Biochemist: The site is largely helical, with small and greasy side chains set among long charged ones. How does an antibody bury the first kind without stranding the second? Our target is a bacterial DUF559 domain-containing protein.

Target sequence: MSALATRFLSLWKVAGGPELVAEHAFHPTRKWRFDFACKAARCAIELDGGAFLQFGGRHGRGMGMVKDCEKYRAAADLGWRIWRFTTKCITTEAVAMTAQSFRMAIKERKK

Starting antibody Fv: VH: EVQLLESGGGLEQPGGSLRLSCVVSGFTSSVLQLNWVRQAPGKGLEWVAIIYVITEEIYHADSVKGRFTISRDDSKNTLFLQMNNLRAEDTAVYYCTTGSVDSPLSLFSFWGQGTLVTVSS VL: DIVMTQSPLSLPVSPGEPASISCRSTQSLKYIIINALDWYLQKPGQSPQLLIYLASNRASGVPDRFSGSGSGTYFTLKISRVEAEDFGVYYCVQYLTRTPTFGQGTKLEIK

The two are predicted to dock like this:
Amino acid sequence: MSALATRFLSLWKVAGGPELVAEHAFHPTRKWRFDFACKAARCAIELDGGAFLQFGGRHGRGMGMVKDCEKYRAAADLGWRIWRFTTKCITTEAVAMTAQSFRMAIKERKK
Amino acid sequence: EVQLLESGGGLEQPGGSLRLSCVVSGFTSSVLQLNWVRQAPGKGLEWVAIIYVITEEIYHADSVKGRFTISRDDSKNTLFLQMNNLRAEDTAVYYCTTGSVDSPLSLFSFWGQGTLVTVSS
Amino acid sequence: DIVMTQSPLSLPVSPGEPASISCRSTQSLKYIIINALDWYLQKPGQSPQLLIYLASNRASGVPDRFSGSGSGTYFTLKISRVEAEDFGVYYCVQYLTRTPTFGQGTKLEIK
């Protein structure tokens, strides 16, 4: 978790990504949080490496997947765009493309 | 592994010019920043200039701004420092340095051996 | 520019003793949840080498007797037991801004 977030944020800064807020609460009544969010873009980052490393028995893992589905449906209903990264996906190119998408989203929302 | 080889140092008079070169070899696709750092005899390290590869932004230290220009030959993997209007205080060992994808924000993960520039009348 | 101030500037120590070096910045070096500060060692007659990145992470090949800590404006490098190869000049450097700045250096020397 910490190492994955560190690598993502390092590449985000290298790519000139817009400002992010860590652990952003997005839902009016539920305690869901995005790992990182750009409120100006209404875009969020979810780092998925820790979820795989937190496989407790199949029952505990099953509940985690159910809550993730509910969370992402609610985020979509609230107009959020979500980019998900696993350990293998956190590359210079992928992060740079995402940073550009966030910058473009900010520009489009100001219109 | 990234390897760095500086050249072009030497003796010059105040007001003169030199051009330093640094050949960057090895896994160069991993290079995210290219720098010149200098160290005057018996003194500490001073950052001189940087290229941020991804954003293509270029910055120079205030002490050299307007006199020194960092540039890159993309086809040859060569970093340059054009040094004009040299002053005695520019006397130093000049290091070429790069970052690494293992720590993308660390600017100075790899260092060359340095090339000595002496400015004396 | 962000000014980096190291203390002490000279640190006499005998092999086997602990050592502690501090670095203070004129502005917070925190980028979201990470600190944009590295530590370097320059041994006599050699080019500098990276020891600690992002305030607390050891670079590859760096012994575990080296540790970095701190956040914001105050950072510490510690050596739990100084070895003969540890003598030289230690530098901190900030890279929060696009124009990085070094501390003035701390010379670790044999007592």

Structural biologist: Every structure and binding effect here is a model prediction, not an experimental finding. Numbering is sequential along each chain; H: and L: mark the antibody's heavy and light chains, and target residues have no prefix. Initially, the heavy chain covers S10, L11, V14 and A15, while CDR-L1 gathers around L9 and reaches L20 and F36. Each trial is compared with the incumbent, the best design so far.

Biochemist: If we make H:E57->Q, do we lose affinity?

Structural biologist: Yes, predicted affinity falls, so the starting design stays. Neither glutamate nor glutamine holds a lasting target contact from this CDR-H2 position, while H:I54 gives up V14 for A96. Removing the charge may act indirectly, but the contacts don't settle it.

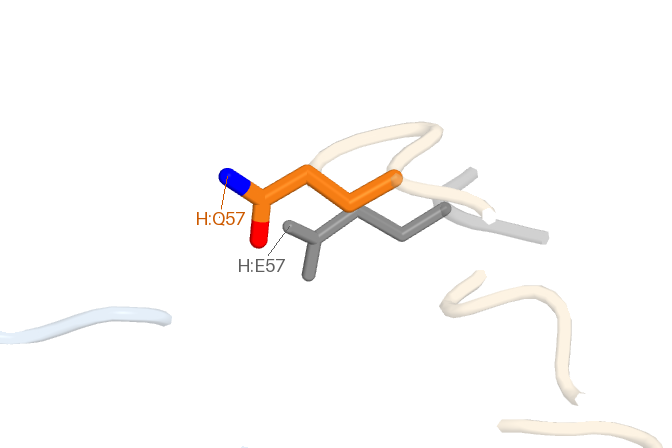
H:E57->Q, with no target residue near enough to draw; close-ups show old side chains in gray, new ones in orange and target residues in blue. Dashes in these pictures mark polar contacts in a single prediction; the text counts only contacts that most of the models share.

Biochemist: Would you expect H:Q33->D with L:I34->N to destabilise the complex?

Structural biologist: Yes, it is predicted to be greatly destabilised. H:Q33 in CDR-H1 only grazes V14, while L:I34 in CDR-L1 rests against T6 and L9. The variant cannot be placed reliably on the target. Polar groups facing greasy surface could be costly, but we can't apportion the blame.

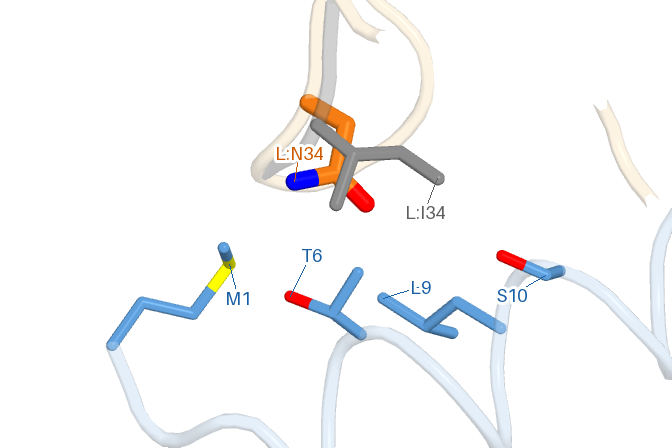
L:I34->N with target M1, T6, L9 and S10.

Biochemist: Does H:L105->D improve binding?

Structural biologist: No, predicted binding is about the same, and the incumbent stays. This CDR-H3 leucine lies against S10 and K13; aspartate just brushes S10. The antibody shifts, bringing H:L32 and H:Y52 onto A15, which may offset the lost packing.

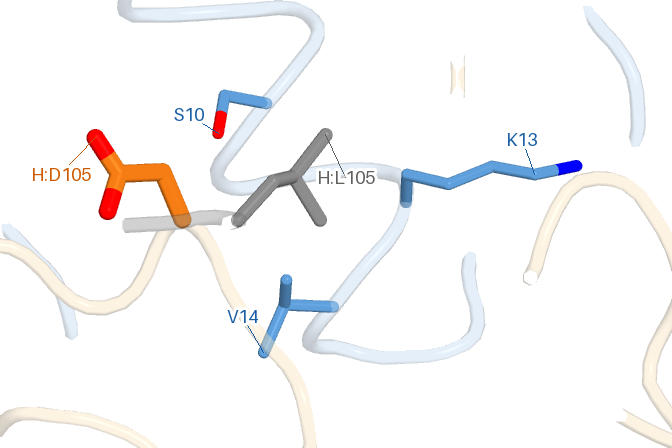
H:L105->D with target S10, K13 and V14.

Biochemist: Is H:T55->S with L:Y31->D a gain, a loss or neutral?

Structural biologist: Neutral in the prediction, so neither is kept. The pose shifts, and H:S55 meets R103 where threonine met A15. Tyrosine at L:31 covers L9 and K13, whereas aspartate leaves L9 and forms a salt bridge with K13. An exposed ion pair may simply repay the lost burial.

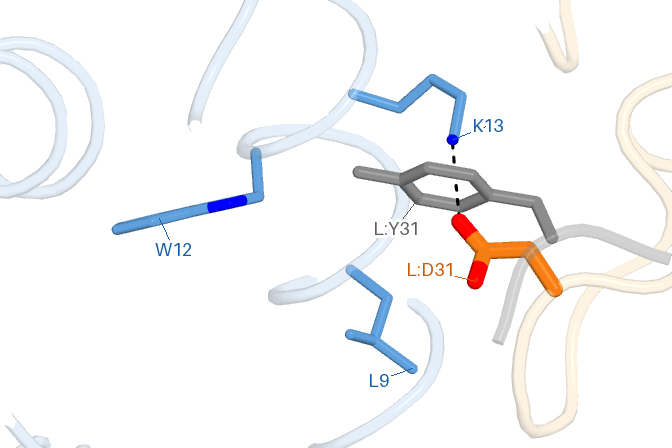
L:Y31->D with target L9, W12 and K13.

Biochemist: If we make H:L34->M and H:I54->Y, do we lose affinity?

Structural biologist: No, we are predicted to gain it, and this becomes the incumbent. H:34 stays clear of the target as either residue. In CDR-H2, H:I54 lies against V14 and A15, but tyrosine, in a shifted pose, reaches A96 and M97 on another helix and makes a backbone hydrogen bond with Q100. H:L32 adds A15 and T92, and H:Y52 settles onto A15. The ring's reach is a plausible cause, though the methionine could contribute from within the antibody.

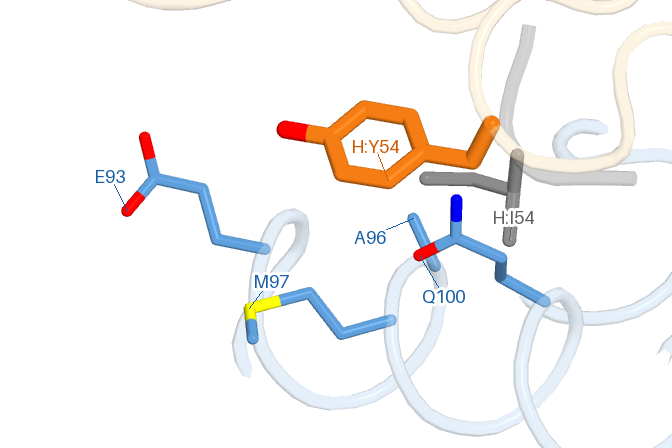
H:I54->Y with target E93, A96, M97 and Q100, the old binder overlaid on the new pose.

Biochemist: Would you expect H:L32->T to destabilise that complex?

Structural biologist: Yes, severely, according to the prediction. This CDR-H1 leucine spans V14, A15 and T92, touching both helices, while threonine retains only V14. The pose moves, H:Y52 leaves A15 and G16, and H:Y54 leaves M97. Threonine is probably too short and polar to bridge that space.

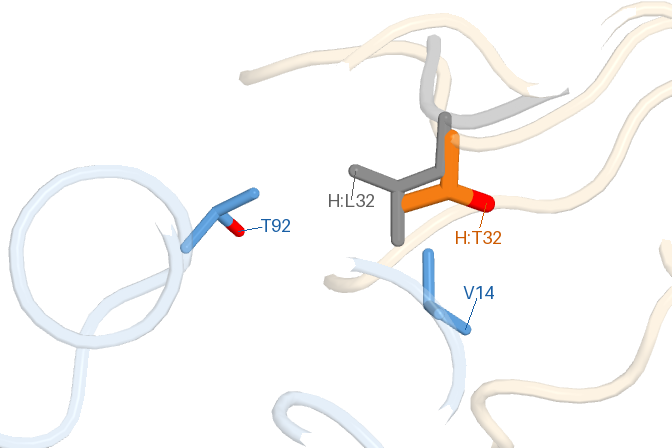
H:L32->T with target V14 and T92, the old binder overlaid on the new pose.

Biochemist: Is L:Y95->F an improvement?

Structural biologist: No, it is a large predicted regression. Either ring lies against K13 from CDR-L3, yet H:Y52 again loses A15 and G16, and H:Y54 loses M97. The missing hydroxyl might help organise the loops, but the local contacts don't explain so large an effect.

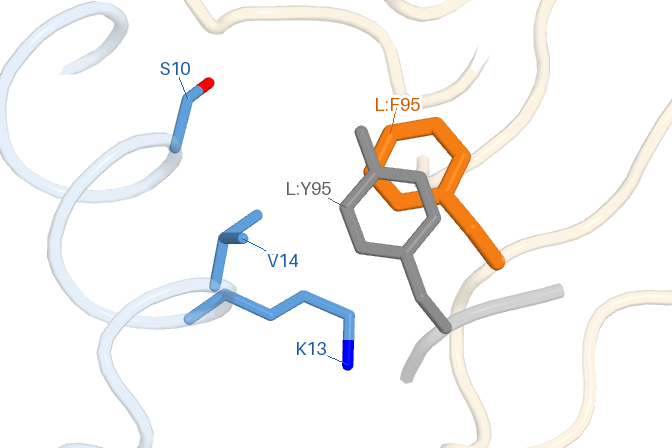
L:Y95->F with target S10, K13 and V14.

Biochemist: How would you label H:S106->R with L:Y95->T?

Structural biologist: A large predicted loss. H:S106 in CDR-H3 skims V14, and arginine finds no stable partner. Threonine at L:95 scarcely reaches K13, and the shifted pose pulls H:L32 and H:Y52 off A15. Both replacements of L:Y95 fit a need for the whole tyrosine, although here arginine may share responsibility.

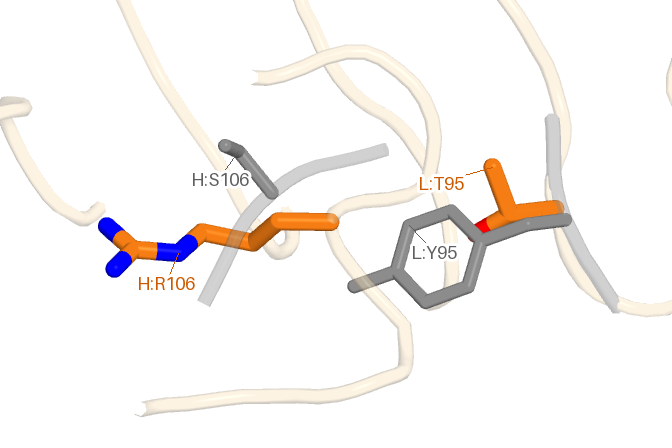
L:Y95->T and H:S106->R, the old binder overlaid on the new pose, with no target residue near enough to draw.

Biochemist: If we make H:L32->F, do we lose affinity?

Structural biologist: Yes, predicted affinity falls steeply. Phenylalanine keeps V14 and T92 but exchanges A15 for L11, while H:Y52 loses A15 and G16, and H:Y54 loses M97. Taken with threonine, this suggests that the space selects for leucine's size and shape, and that hydrophobicity alone is insufficient.

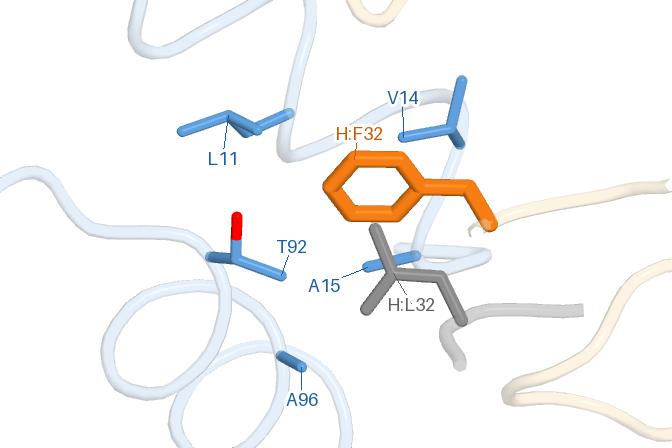
H:L32->F with target L11, V14, A15, T92 and A96.

Biochemist: Would you expect H:V101->I to destabilise the complex?

Structural biologist: Yes, the model has it strongly destabilised. In CDR-H3, valine both touches T92 and makes a backbone hydrogen bond with it. Isoleucine keeps the touch without the bond, and the same H:Y52 and H:Y54 contacts disappear. One extra carbon may be enough to hold the backbone away.

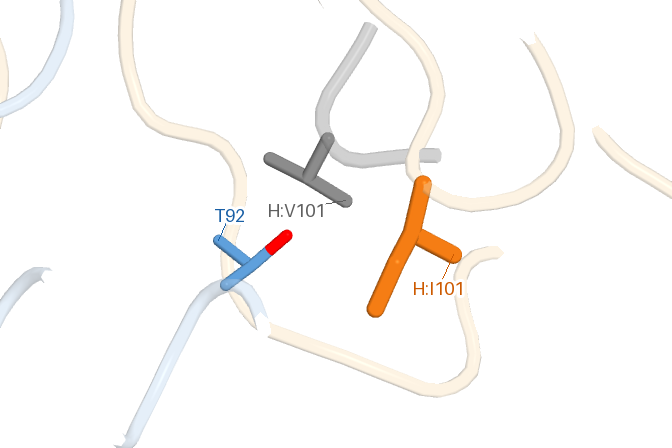
H:V101->I with target T92.

Biochemist: Does H:Y54->T with L:L96->S improve binding?

Structural biologist: No, the prediction is a regression. Threonine gives up tyrosine's hold on A96, M97 and Q100 for glancing contacts with A15, A96 and R103. In CDR-L3, serine loses the backbone hydrogen bond that L:L96 makes with K13, although L:Y95 picks one up. Either mutation could account for the decline.

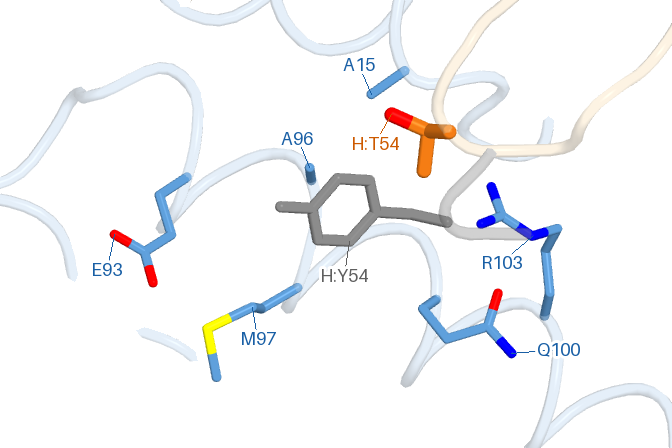
H:Y54->T with target A15, E93, A96, M97, Q100 and R103.

Biochemist: Gain, loss or neutral for H:S29->N?

Structural biologist: A predicted loss. Neither residue engages the target consistently from this CDR-H1 position. Elsewhere, H:Y54 loses its bond with Q100 and L:I32 leaves A22. A change in loop shape is conceivable, but no direct contact explains it.

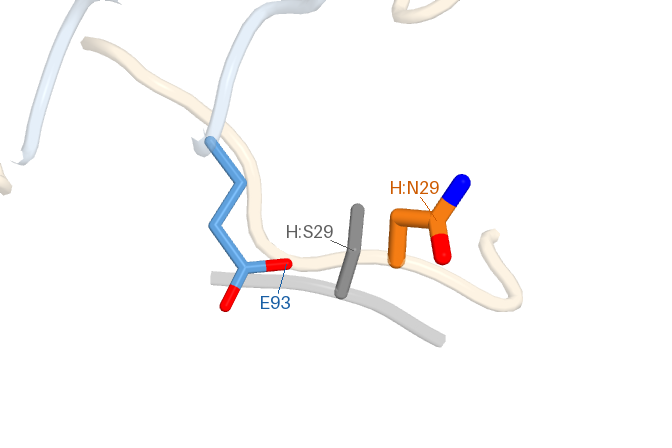
H:S29->N with target E93.

Biochemist: If we make L:I32->V, do we lose affinity?

Structural biologist: Yes, it is computed to fall. This CDR-L1 isoleucine nestles among L9, L20, A22 and F36. Valine, one carbon shorter, misses L20, and heavy-chain contacts with A15 and G16 also go. The hydrophobic patch seems to need isoleucine's full reach.

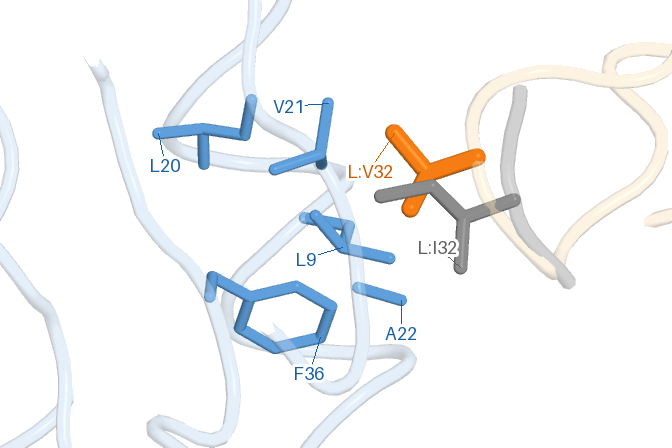
L:I32->V with target L9, L20, V21, A22 and F36.

Biochemist: Would you expect H:L105->P to destabilise the complex?

Structural biologist: No, it is predicted to be stabilised, and proline joins the incumbent. Leucine by now contacts S10 and L11; proline keeps both and adds V14. H:Q33 gains a hydrogen bond to the V14 backbone, and H:Y54 gains one to E93. Since aspartate was tolerated in the starting design, leucine itself seems dispensable. Proline may help by restraining CDR-H3 while fitting closely against the helix.

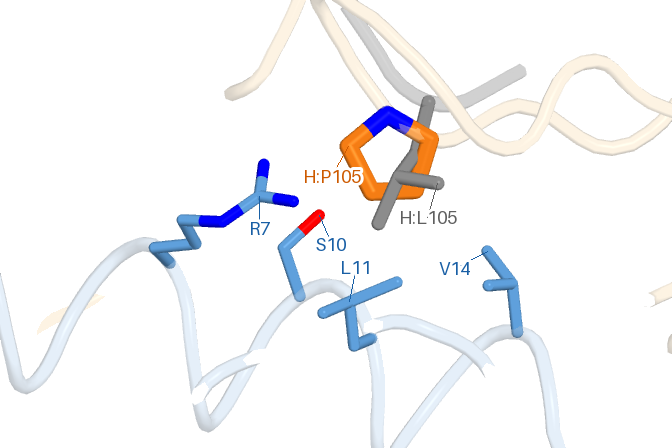
H:L105->P with target R7, S10, L11 and V14.

Biochemist: Is H:S30->N with H:Y54->T an improvement?

Structural biologist: No, a predicted regression. H:S30 in CDR-H1 and H:Y54 both hydrogen-bond to E93, and neither replacement does. Asparagine merely skims T92, while threonine keeps only A96. Leaving the carboxylate without these donors probably hurts, though the two effects can't be separated.

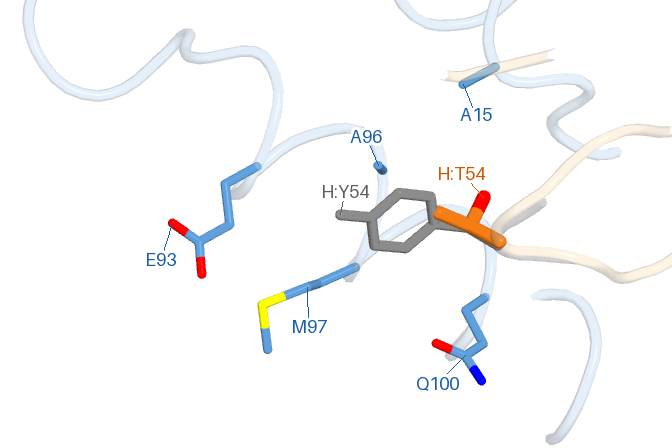
H:Y54->T with target A15, E93, A96, M97 and Q100.

Biochemist: And how would you label H:Y54->G?

Structural biologist: A large predicted loss. Glycine gives up the packing against E93, A96 and M97 and the hydrogen bonds with E93 and Q100, leaving a faint touch on Q100. A new bond from H:T55 to R103 doesn't compensate. This mutation stands alone, so it is our clearest evidence that the tyrosine matters, probably through both ring and hydroxyl.

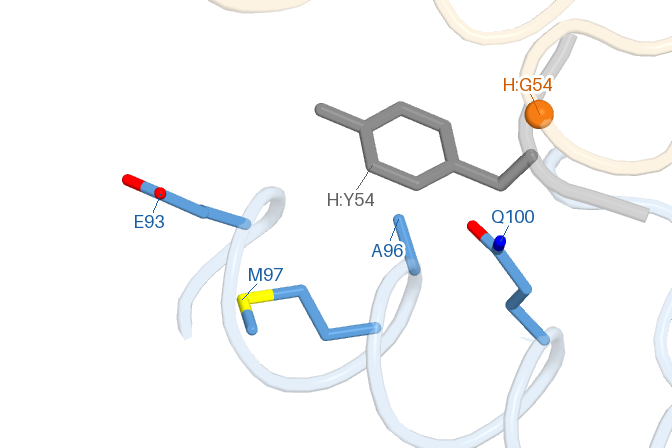
H:Y54->G with target E93, A96, M97 and Q100.

Biochemist: Which design comes out best overall?

Structural biologist: The one carrying H:L34->M, H:I54->Y and H:L105->P. It is predicted to bind far better than the start, with a confidently modelled interface.

Final sequence: VH: EVQLLESGGGLEQPGGSLRLSCVVSGFTSSVLQMNWVRQAPGKGLEWVAIIYVYTEEIYHADSVKGRFTISRDDSKNTLFLQMNNLRAEDTAVYYCTTGSVDSPPSLFSFWGQGTLVTVSS VL: DIVMTQSPLSLPVSPGEPASISCRSTQSLKYIIINALDWYLQKPGQSPQLLIYLASNRASGVPDRFSGSGSGTYFTLKISRVEAEDFGVYYCVQYLTRTPTFGQGTKLEIK

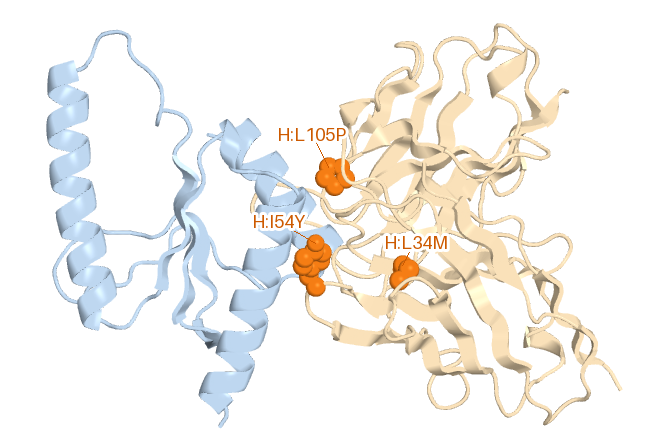
The whole final complex, with the target in pale blue, the binder in pale orange and side chains that differ from the start as orange spheres.

Biochemist: So what does this target want from a binder?

Structural biologist: The predictions favor closely fitted hydrophobic side chains across both helices. That means leucine at H:32 between V14, A15 and T92, valine at H:101 beside T92, and proline at H:105 against S10, L11 and V14. On the light chain, L:I32 fills the patch formed by L9, L20, A22 and F36, with L:I33 and L:I34 also covering L9.

They also favor tyrosine at H:54, lying over A96 and M97 and joining H:S30 in bonding to E93, and tyrosine at L:95 against K13 and V14. H:Y52 covers A15 and G16, contacts that many weaker variants lose, and H:E57 ends up in a salt bridge with R103.

The predictions argue against shrinking H:54 or L:32, enlarging H:101, making H:32 either smaller or bulkier, and removing the L:Y95 hydroxyl. Nor do they support assuming that a new salt bridge will help, or that a residue without target contacts is free to change.